The target is a YdhG-like domain-containing protein from Bacteroidota.

Target sequence: MASTNKTTETEVSVSDFIDSFVSSERKKKESFQLIDLMSEWSGFEAKMWGPSIIGFGRYHYKYDSGHEGEMPLIGFSPRKAAFSLYVYTESEANKLLLDQLGKFKMGKACIYVNKLEDINLPVLEKLCKGTMGNLNRRGC

Starting minibinder sequence: HPFEGLTRAQALKIVQELIDLAEERGVFFSMKATWGLEQLVLKASDEDIAKALERVVEEILQIVREQKPGEEGERIKQEIYRFLYQ

Modelled complex:
């Protein structure tokens, strides 16, 4: 049985999502750039998590309420107005990196960036690796 | 009822449009919140798509109230309803 078809289909699914959902050519190019970077930084292949989230890696979480599930370690979504970057967990090291990241808006555990040139990619790499380290030790 | 007869694909598009509408007004959605809203529609049976979307609207309005209390949240709520009942 051909297990390689699942890997290829996953990669095509992400590419198809970007081609059909993202209307801006700049945003398409930046989306593929983020895929390449985050795949290299995480060591994981990009996968679609539902209809809008491009994720890398996987961790299990469980709340005190008993709710549990899985989430990617890091990821992004090319939203209509901005990129939503899912690359942050709270830590002293990550707080310091935010001061150096560049131009962004911060929500609860998400970072909104209009375009990649607005941020420092080496700092984003450190932020992604710090976040993955935090999540691998325990849930977010 | 605005959700009667929708396909799953149409319902998922509405989920994305509601999230975009709220984000444009300064409401933030975590990865987990976005995933959860999408899963309500993805996991629903074909017969329950309308009910799943009703639940999505309730959850989005809760997120809006938490982040935008008072008149600002009420304005966003009214814009959501206007979008849905066009």
């Amino acid at each position: 049985m051909a297990s390689t078809n699942k890997t290829t289909e996953t990669e095509v699914s992400v590419s198809d999502f970007i081609d059909s959902f993202v209307s801006s050519e700049r945003k398409k190019k930046e989306s593929f750039q983020l895929i390449d970077l985050m795949s290299e930084w995480s060591g994981f292949e990009a996968k679609m998590w539902g209809p809008s989230i491009i994720g890398f890696g996987r961790y299990h979480y469980k709340y005190d309420s008993g709710h549990e599930g899985e989430m990617p370690l890091i990821g992004f979504s090319p939203r209509k107005a901005a990129f939503s970057l899912y690359v942050y967990t709270e830590s002293e090291a990550n707080k310091l990196l935010l001061d150096q990241l560049g131009k962004f808006k911060m929500g609860k555990a998400c970072i909104y960036v209009n375009k990649l040139e607005d941020i420092n990619l080496p700092v984003l790499e450190k932020l992604c690796k710090g976040t993955m380290g935090n999540l691998n030790r325990r849930g977010c | 009822h605005p959700f009667e007869g929708l396909t799953r694909a149409q319902a998922l598009k509405i989920v994305q449009e509601l999230i975009d509408l709220a984000e444009e007004r300064g409401v933030f959605f975590s990865m987990k919140a976005t995933w959860g809203l999408e899963q309500l529609v993805l996991k629903a049976s074909d017969e329950d798509i309308a009910k799943a979307l009703e639940r999505v609207v309730e959850e989005i309005l809760q997120i809006v109230r938490e982040q935008k209390p008072g008149e600002e949240g009420e304005r966003i709520k009214q814009e959501i309803y206007r979008f849905l009942y066009q």

All structures and outcomes described here are computed predictions, and none has been confirmed by experiment.

## Variant 1: L12Y/F28K

Substituting L12Y/F28K in the starting binder gives a large predicted loss. The original L12 only grazes target P51, whereas F28, in the loop between helices 1 and 2, rests against target M106, G107 and Y112. The variant cannot be placed reliably on the target. Trading that aromatic ring for a charge is the likelier cause, though L12Y may contribute. The starting design remains the current lead.

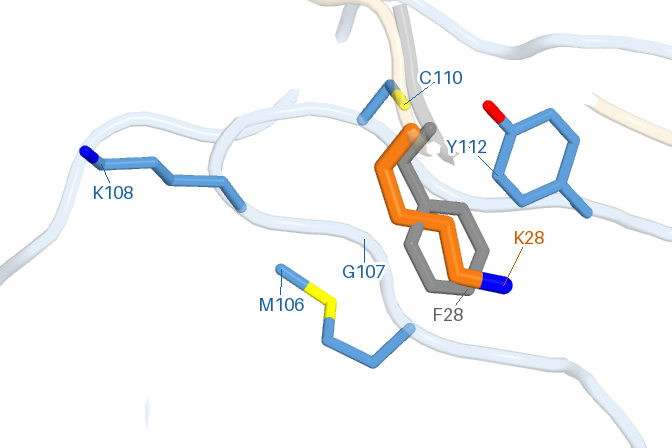
F28K is shown with the old side chain in gray, the new one in orange, and target M106, G107, K108, C110 and Y112 in blue. Throughout, dashed lines are the polar contacts of just the one model drawn; the text counts only contacts that most of the models share.

## Variant 2: T34V/W35Y

The predicted effect of T34V/W35Y, both in helix 2, is positive. Valine meets target I53 as threonine did, and tyrosine takes over tryptophan's contacts with target W49, G50 and M71. Binder F28 now also reaches target K105, and binder K32 reaches target M71. Replacing threonine's hydroxyl with a methyl plausibly suits the nonpolar isoleucine, but neither substitution can be credited alone. Both are carried forward.

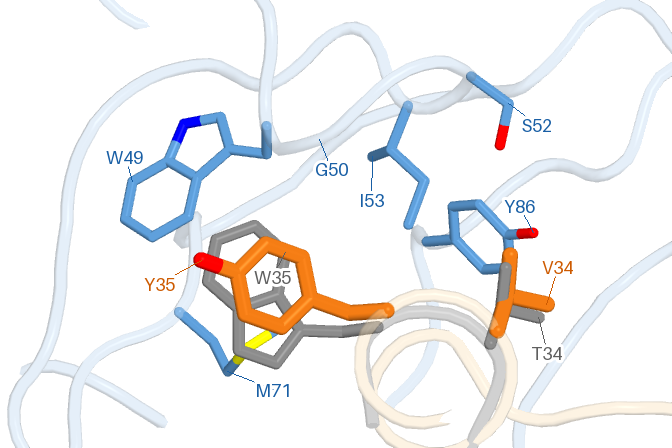
T34V and W35Y appear with target W49, G50, I53 and M71.

## Variant 3: D20S/F29L

D20S/F29L comes out ahead in the prediction and becomes the current lead. In helix 1, serine gives up aspartate's salt bridge to target R79 and only brushes target K80. In the loop, a backbone hydrogen bond to target Y112 gives way to faint contact with target Y86 and C110.

Binder Q16 and I19 also let go of target R79, while binder E23 settles against it and gains a hydrogen bond to target S84. These mixed changes do not clearly explain the gain.

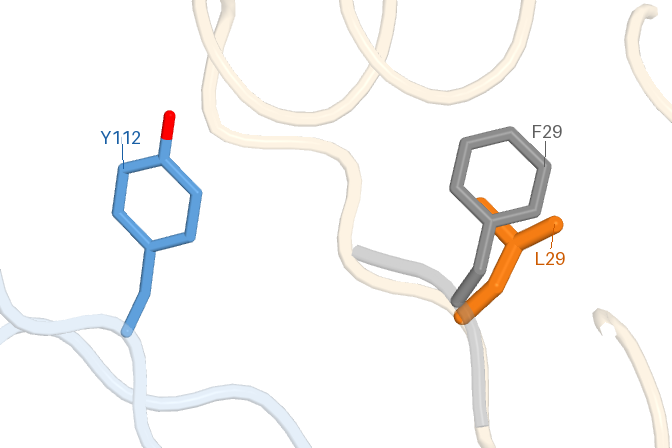
F29L is drawn beside target Y112.

## Variant 4: F28V/E38F

F28V/E38F is computed to be strongly unfavorable and is dropped. In the current lead, F28 lies across target K105, M106, G107 and Y112, while E38 in helix 2 touches target P51 and hydrogen-bonds to target S52. The variant has no dependable modelled position. Valine may be too small to replace the ring, and a phenylalanine side chain cannot supply glutamate's hydrogen bond.

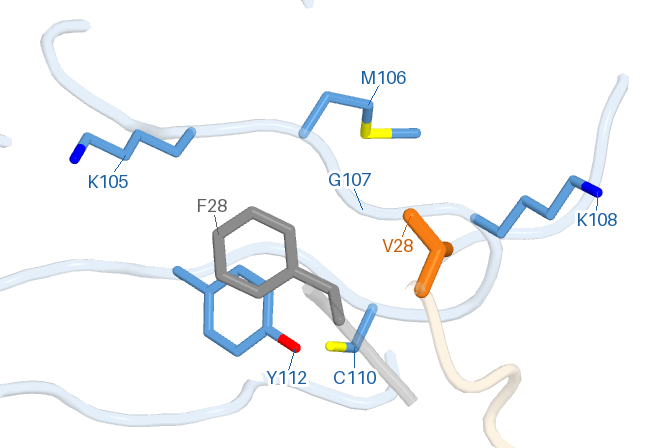
F28V is shown among target K105, M106, G107 and Y112.

## Variant 5: M31L/E38D

With M31L/E38D, predicted affinity is lower, so the current lead stands. Leucine in helix 2 keeps methionine's contacts with target I53, M71, P72 and Y86. Aspartate still touches target P51 but loses the hydrogen bond to target S52. Since the charge is unchanged, shorter reach may be the problem, although branched leucine could also fit less well than flexible methionine.

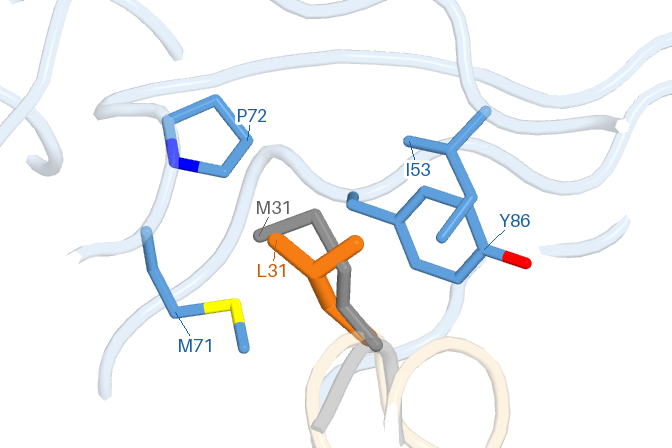
M31L appears with target I53, M71, P72 and Y86.

## Variant 6: K32M/Y35W

K32M/Y35W falls far behind in the prediction and is not kept. Methionine preserves lysine's packing from helix 2 against target Y61 and M71, but lacks the amino group and loses the hydrogen bond to target Y63. Tryptophan retains target W49 and G50 while slipping off target M71. Either loss could matter, and the first illustrates how a side chain of similar shape can do only part of a job.

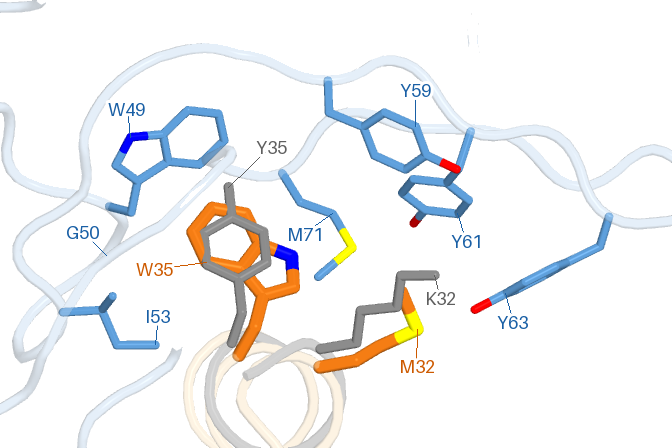
K32M and Y35W are drawn with target W49, G50, Y61, Y63 and M71.

## Variant 7: G26D/M31L

The predicted effect of G26D/M31L is strongly negative, and neither substitution is retained. Binder G26, in the loop, has no stable target partner, whereas aspartate forms a salt bridge with target K105. Leucine again keeps the same neighbors as methionine. The contacts do not explain the loss. The loop may need glycine's backbone freedom, or leucine may carry a cost shared with variant 5.

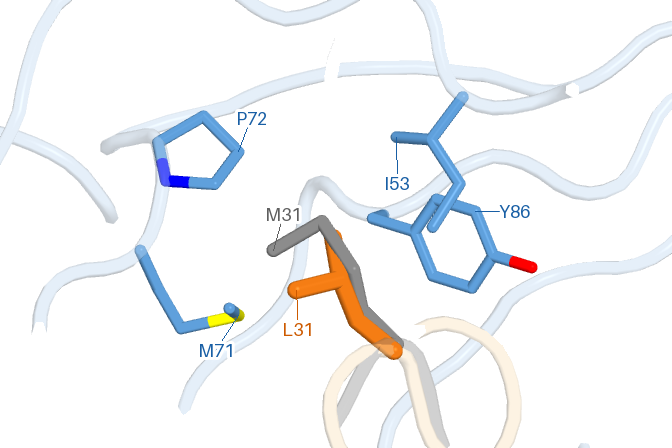
M31L is shown against target I53, M71, P72 and Y86.

## Variant 8: S20D/E23I

S20D/E23I, in helix 1, yields a predicted gain and becomes the current lead. Restored aspartate recovers its salt bridge to target R79 and its packing against target K80. Isoleucine gives up glutamate's salt bridge to target R79 and hydrogen bond to target S84, yet still lies against target R79 and Y112.

Binder Q16 regains hydrogen bonding to target R79, and binder L12 settles onto target P51. The arginine may be best served by an acid at binder position 20 with a nonpolar neighbor at 23, though the two effects are not separated.

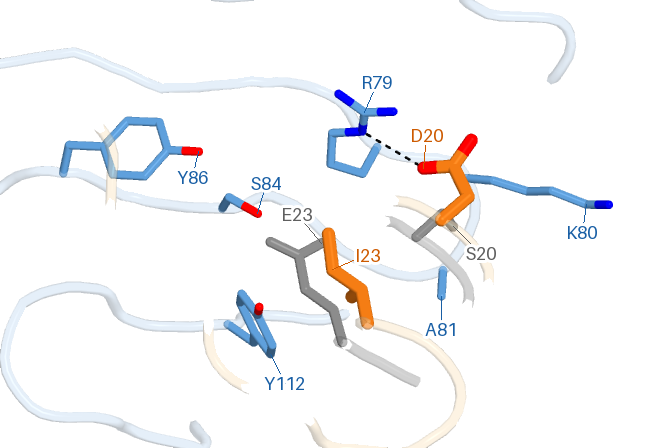
S20D and E23I appear with target R79, K80, S84 and Y112.

## Variant 9: F28I/L29R

Predicted affinity is much lower for F28I/L29R, which is set aside. Isoleucine makes a backbone hydrogen bond to target Y112 but loses the ring's broad packing over target K105, M106, G107, C110 and Y112. Arginine exchanges leucine's backbone bond to target Y112 for one to target A109, and touches target G107 and K108. Binder V27 also loses its bond to target Y112, suggesting that the loop shifts into a poorer fit.

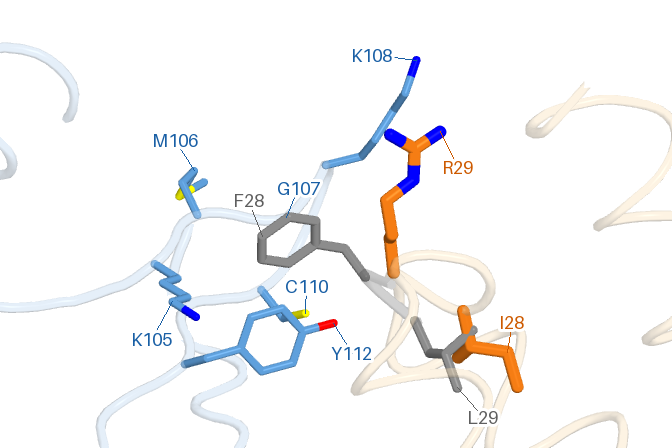
F28I and L29R are drawn among target M106, G107, K108 and Y112.

## Variant 10: D20L/Y35E

D20L/Y35E brings a large predicted loss, leaving the current lead in place. No reliable bound arrangement emerges. Leucine cannot form aspartate's salt bridge with target R79, and glutamate puts a charge where tyrosine covered target W49 and G50. Variant 3 came out ahead without that salt bridge, which casts more suspicion on Y35E, although binder E23 was then available to pair with the arginine.

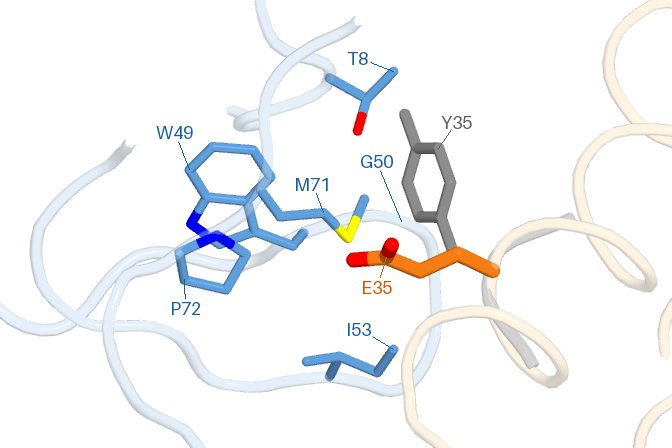
Y35E is shown near target W49, G50 and M71, with the variant laid onto the earlier design's pose.

## Variant 11: E38W/L42Q

The helix 2 pair E38W/L42Q is computed to be highly unfavorable and is discarded. Tryptophan lies against target G50 and P51 but lacks glutamate's hydrogen bond to target S52. Glutamine loses leucine's contact with target P51, and binder L12 leaves that proline too. Extra bulk at one position apparently does not make up for the lost bond and surrounding nonpolar packing.

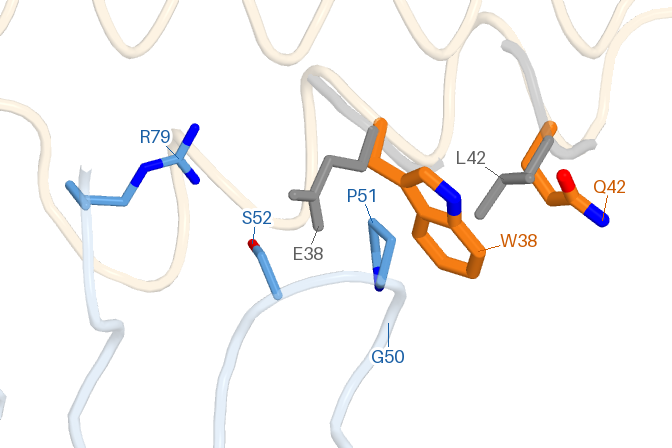
E38W and L42Q appear beside target G50, P51, S52 and R79.

## Variant 12: L29F/E38Y

L29F/E38Y comes out far behind in the prediction, so the current lead holds. Phenylalanine keeps the backbone bond to target Y112, and tyrosine both touches target P51 and hydrogen-bonds to target S52. Elsewhere, however, binder Q16 and I19 lose their hold on target R79. The larger rings may disturb helix 1, but variant 3 lost those same contacts and still gained, so the explanation is incomplete.

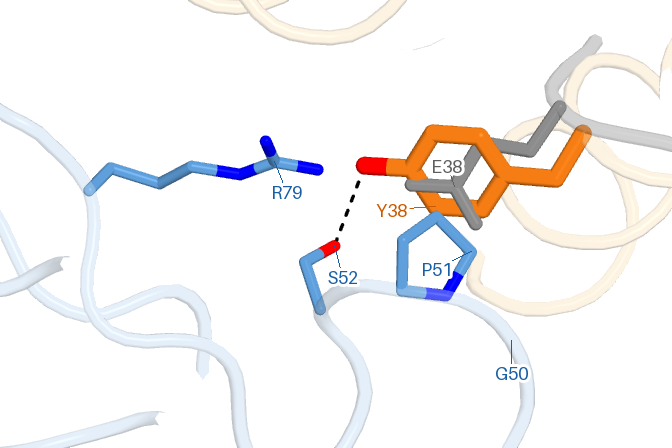
E38Y is drawn with target G50, P51, S52 and R79.

## Variant 13: L29M/Q39V

For L29M/Q39V the predicted effect is negative, and the pair is not adopted. Methionine maintains the backbone bond to target Y112, while valine in helix 2 loses glutamine's glancing contact with target G50. Target R79 gains a salt bridge to binder E38 but loses a hydrogen bond from binder Q16 and contact with binder I23, which now touches target A81. These exchanges point to no clear cause.

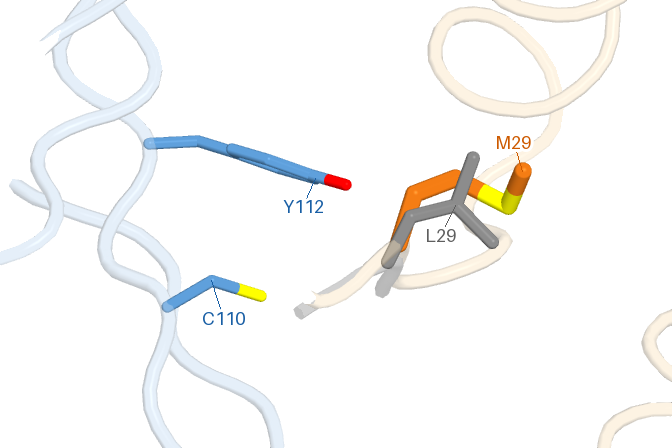
L29M is shown next to target C110 and Y112.

## Variant 14: Y35W/E38H

A large predicted loss follows Y35W/E38H, and the current lead is unchanged. Tryptophan keeps target W49 and picks up target T7 and M71, but leaves target G50. Histidine stays against target P51 without bonding to target S52. A new hydrogen bond from binder D20 to the backbone of target K80 does not rescue the variant. The result fits a preference for tyrosine and glutamate here without isolating either.

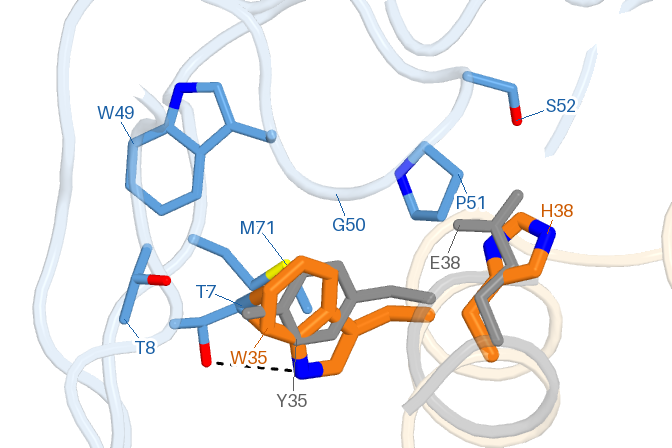
Y35W and E38H appear with target T7, W49, G50, P51, S52 and M71.

## Variant 15: D20A/F28Q

D20A/F28Q has much lower predicted affinity and is dropped. Alanine loses aspartate's contacts with target R79 and K80, and binder Q16 loses its backbone bond to that arginine. Glutamine touches target G107 and hydrogen-bonds to its backbone, but leaves the rest of phenylalanine's patch. The new polar bond seems a poor exchange for a salt bridge and broad aromatic packing.

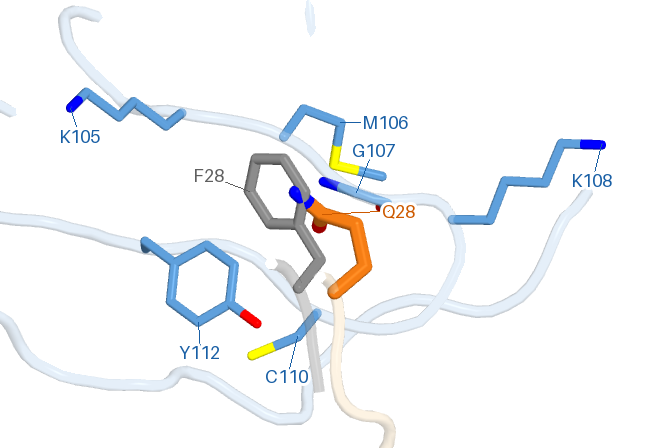
F28Q is drawn among target K105, M106, G107, C110 and Y112.

## Variant 16: L29I/E38L

L29I/E38L is computed to be very unfavorable and is not carried forward. Its placement on the target is too uncertain to read contacts from. Leucine's side chain cannot replace glutamate's hydrogen bond to target S52, and isoleucine, branching close to the backbone, might strain the loop where binder L29 bonds to target Y112.

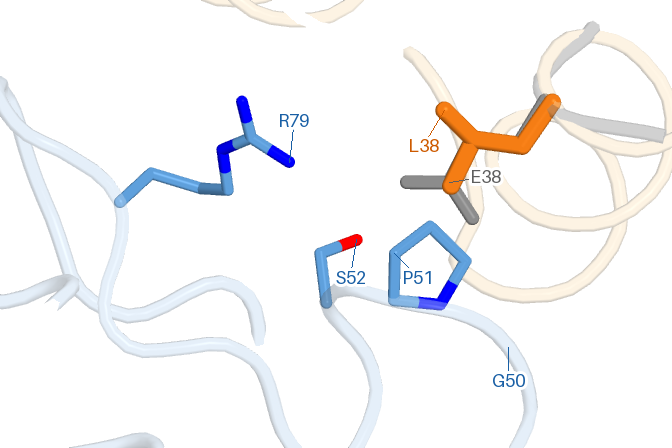
E38L is shown near target G50, P51, S52 and R79, with the variant superimposed on the earlier design's pose.

## The resulting design

Variant 8 is the best overall, with much higher predicted affinity than the start. It carries E23I/F29L/T34V/W35Y, and position 20 has returned to aspartate.

Final sequence: HPFEGLTRAQALKIVQELIDLAIERGVFLSMKAVYGLEQLVLKASDEDIAKALERVVEEILQIVREQKPGEEGERIKQEIYRFLYQ

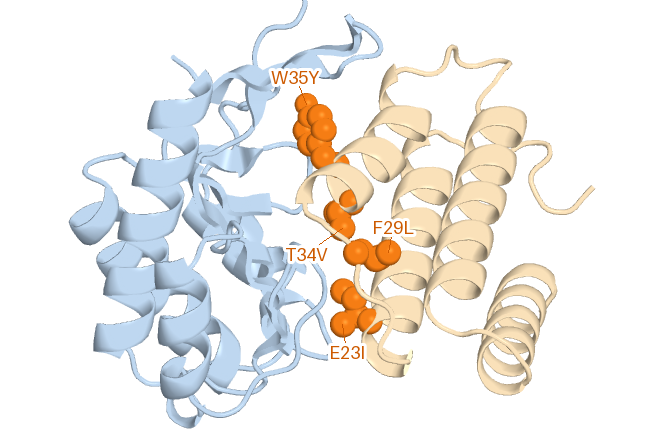
The whole final complex is shown with the target in pale blue, the binder in pale orange, and the side chains that differ from the start as orange spheres.

## What the predictions favor

In the binder's loop, the predictions favor phenylalanine at 28, spread over target K105, M106, G107, C110 and Y112. Every variant replacing it falls far behind, though each carries a second substitution. On either side, binder V27 and L29 hold target Y112 through their backbones, with leucine the preferred side chain at 29 in the combinations tried.

In helix 1, the favored arrangement surrounds target R79 with a hydrogen-bonding Q16, an acidic D20, and nonpolar I19 and I23.

In helix 2, the predictions favor flexible M31 and small, nonpolar V34 on the hydrophobic surface around target I53, K32 bonding to target Y63, and aromatic Y35 against target W49 and G50. Binder E38 combines contact with target P51 and a hydrogen bond to target S52, while binder L12 and L42 add packing around that proline.

Judging from these paired substitutions, the changes to avoid are removing the ring at 28, placing an acid at 35, and putting a shorter, aromatic or purely nonpolar side chain at 38. A new salt bridge or hydrogen bond does not by itself ensure a predicted gain.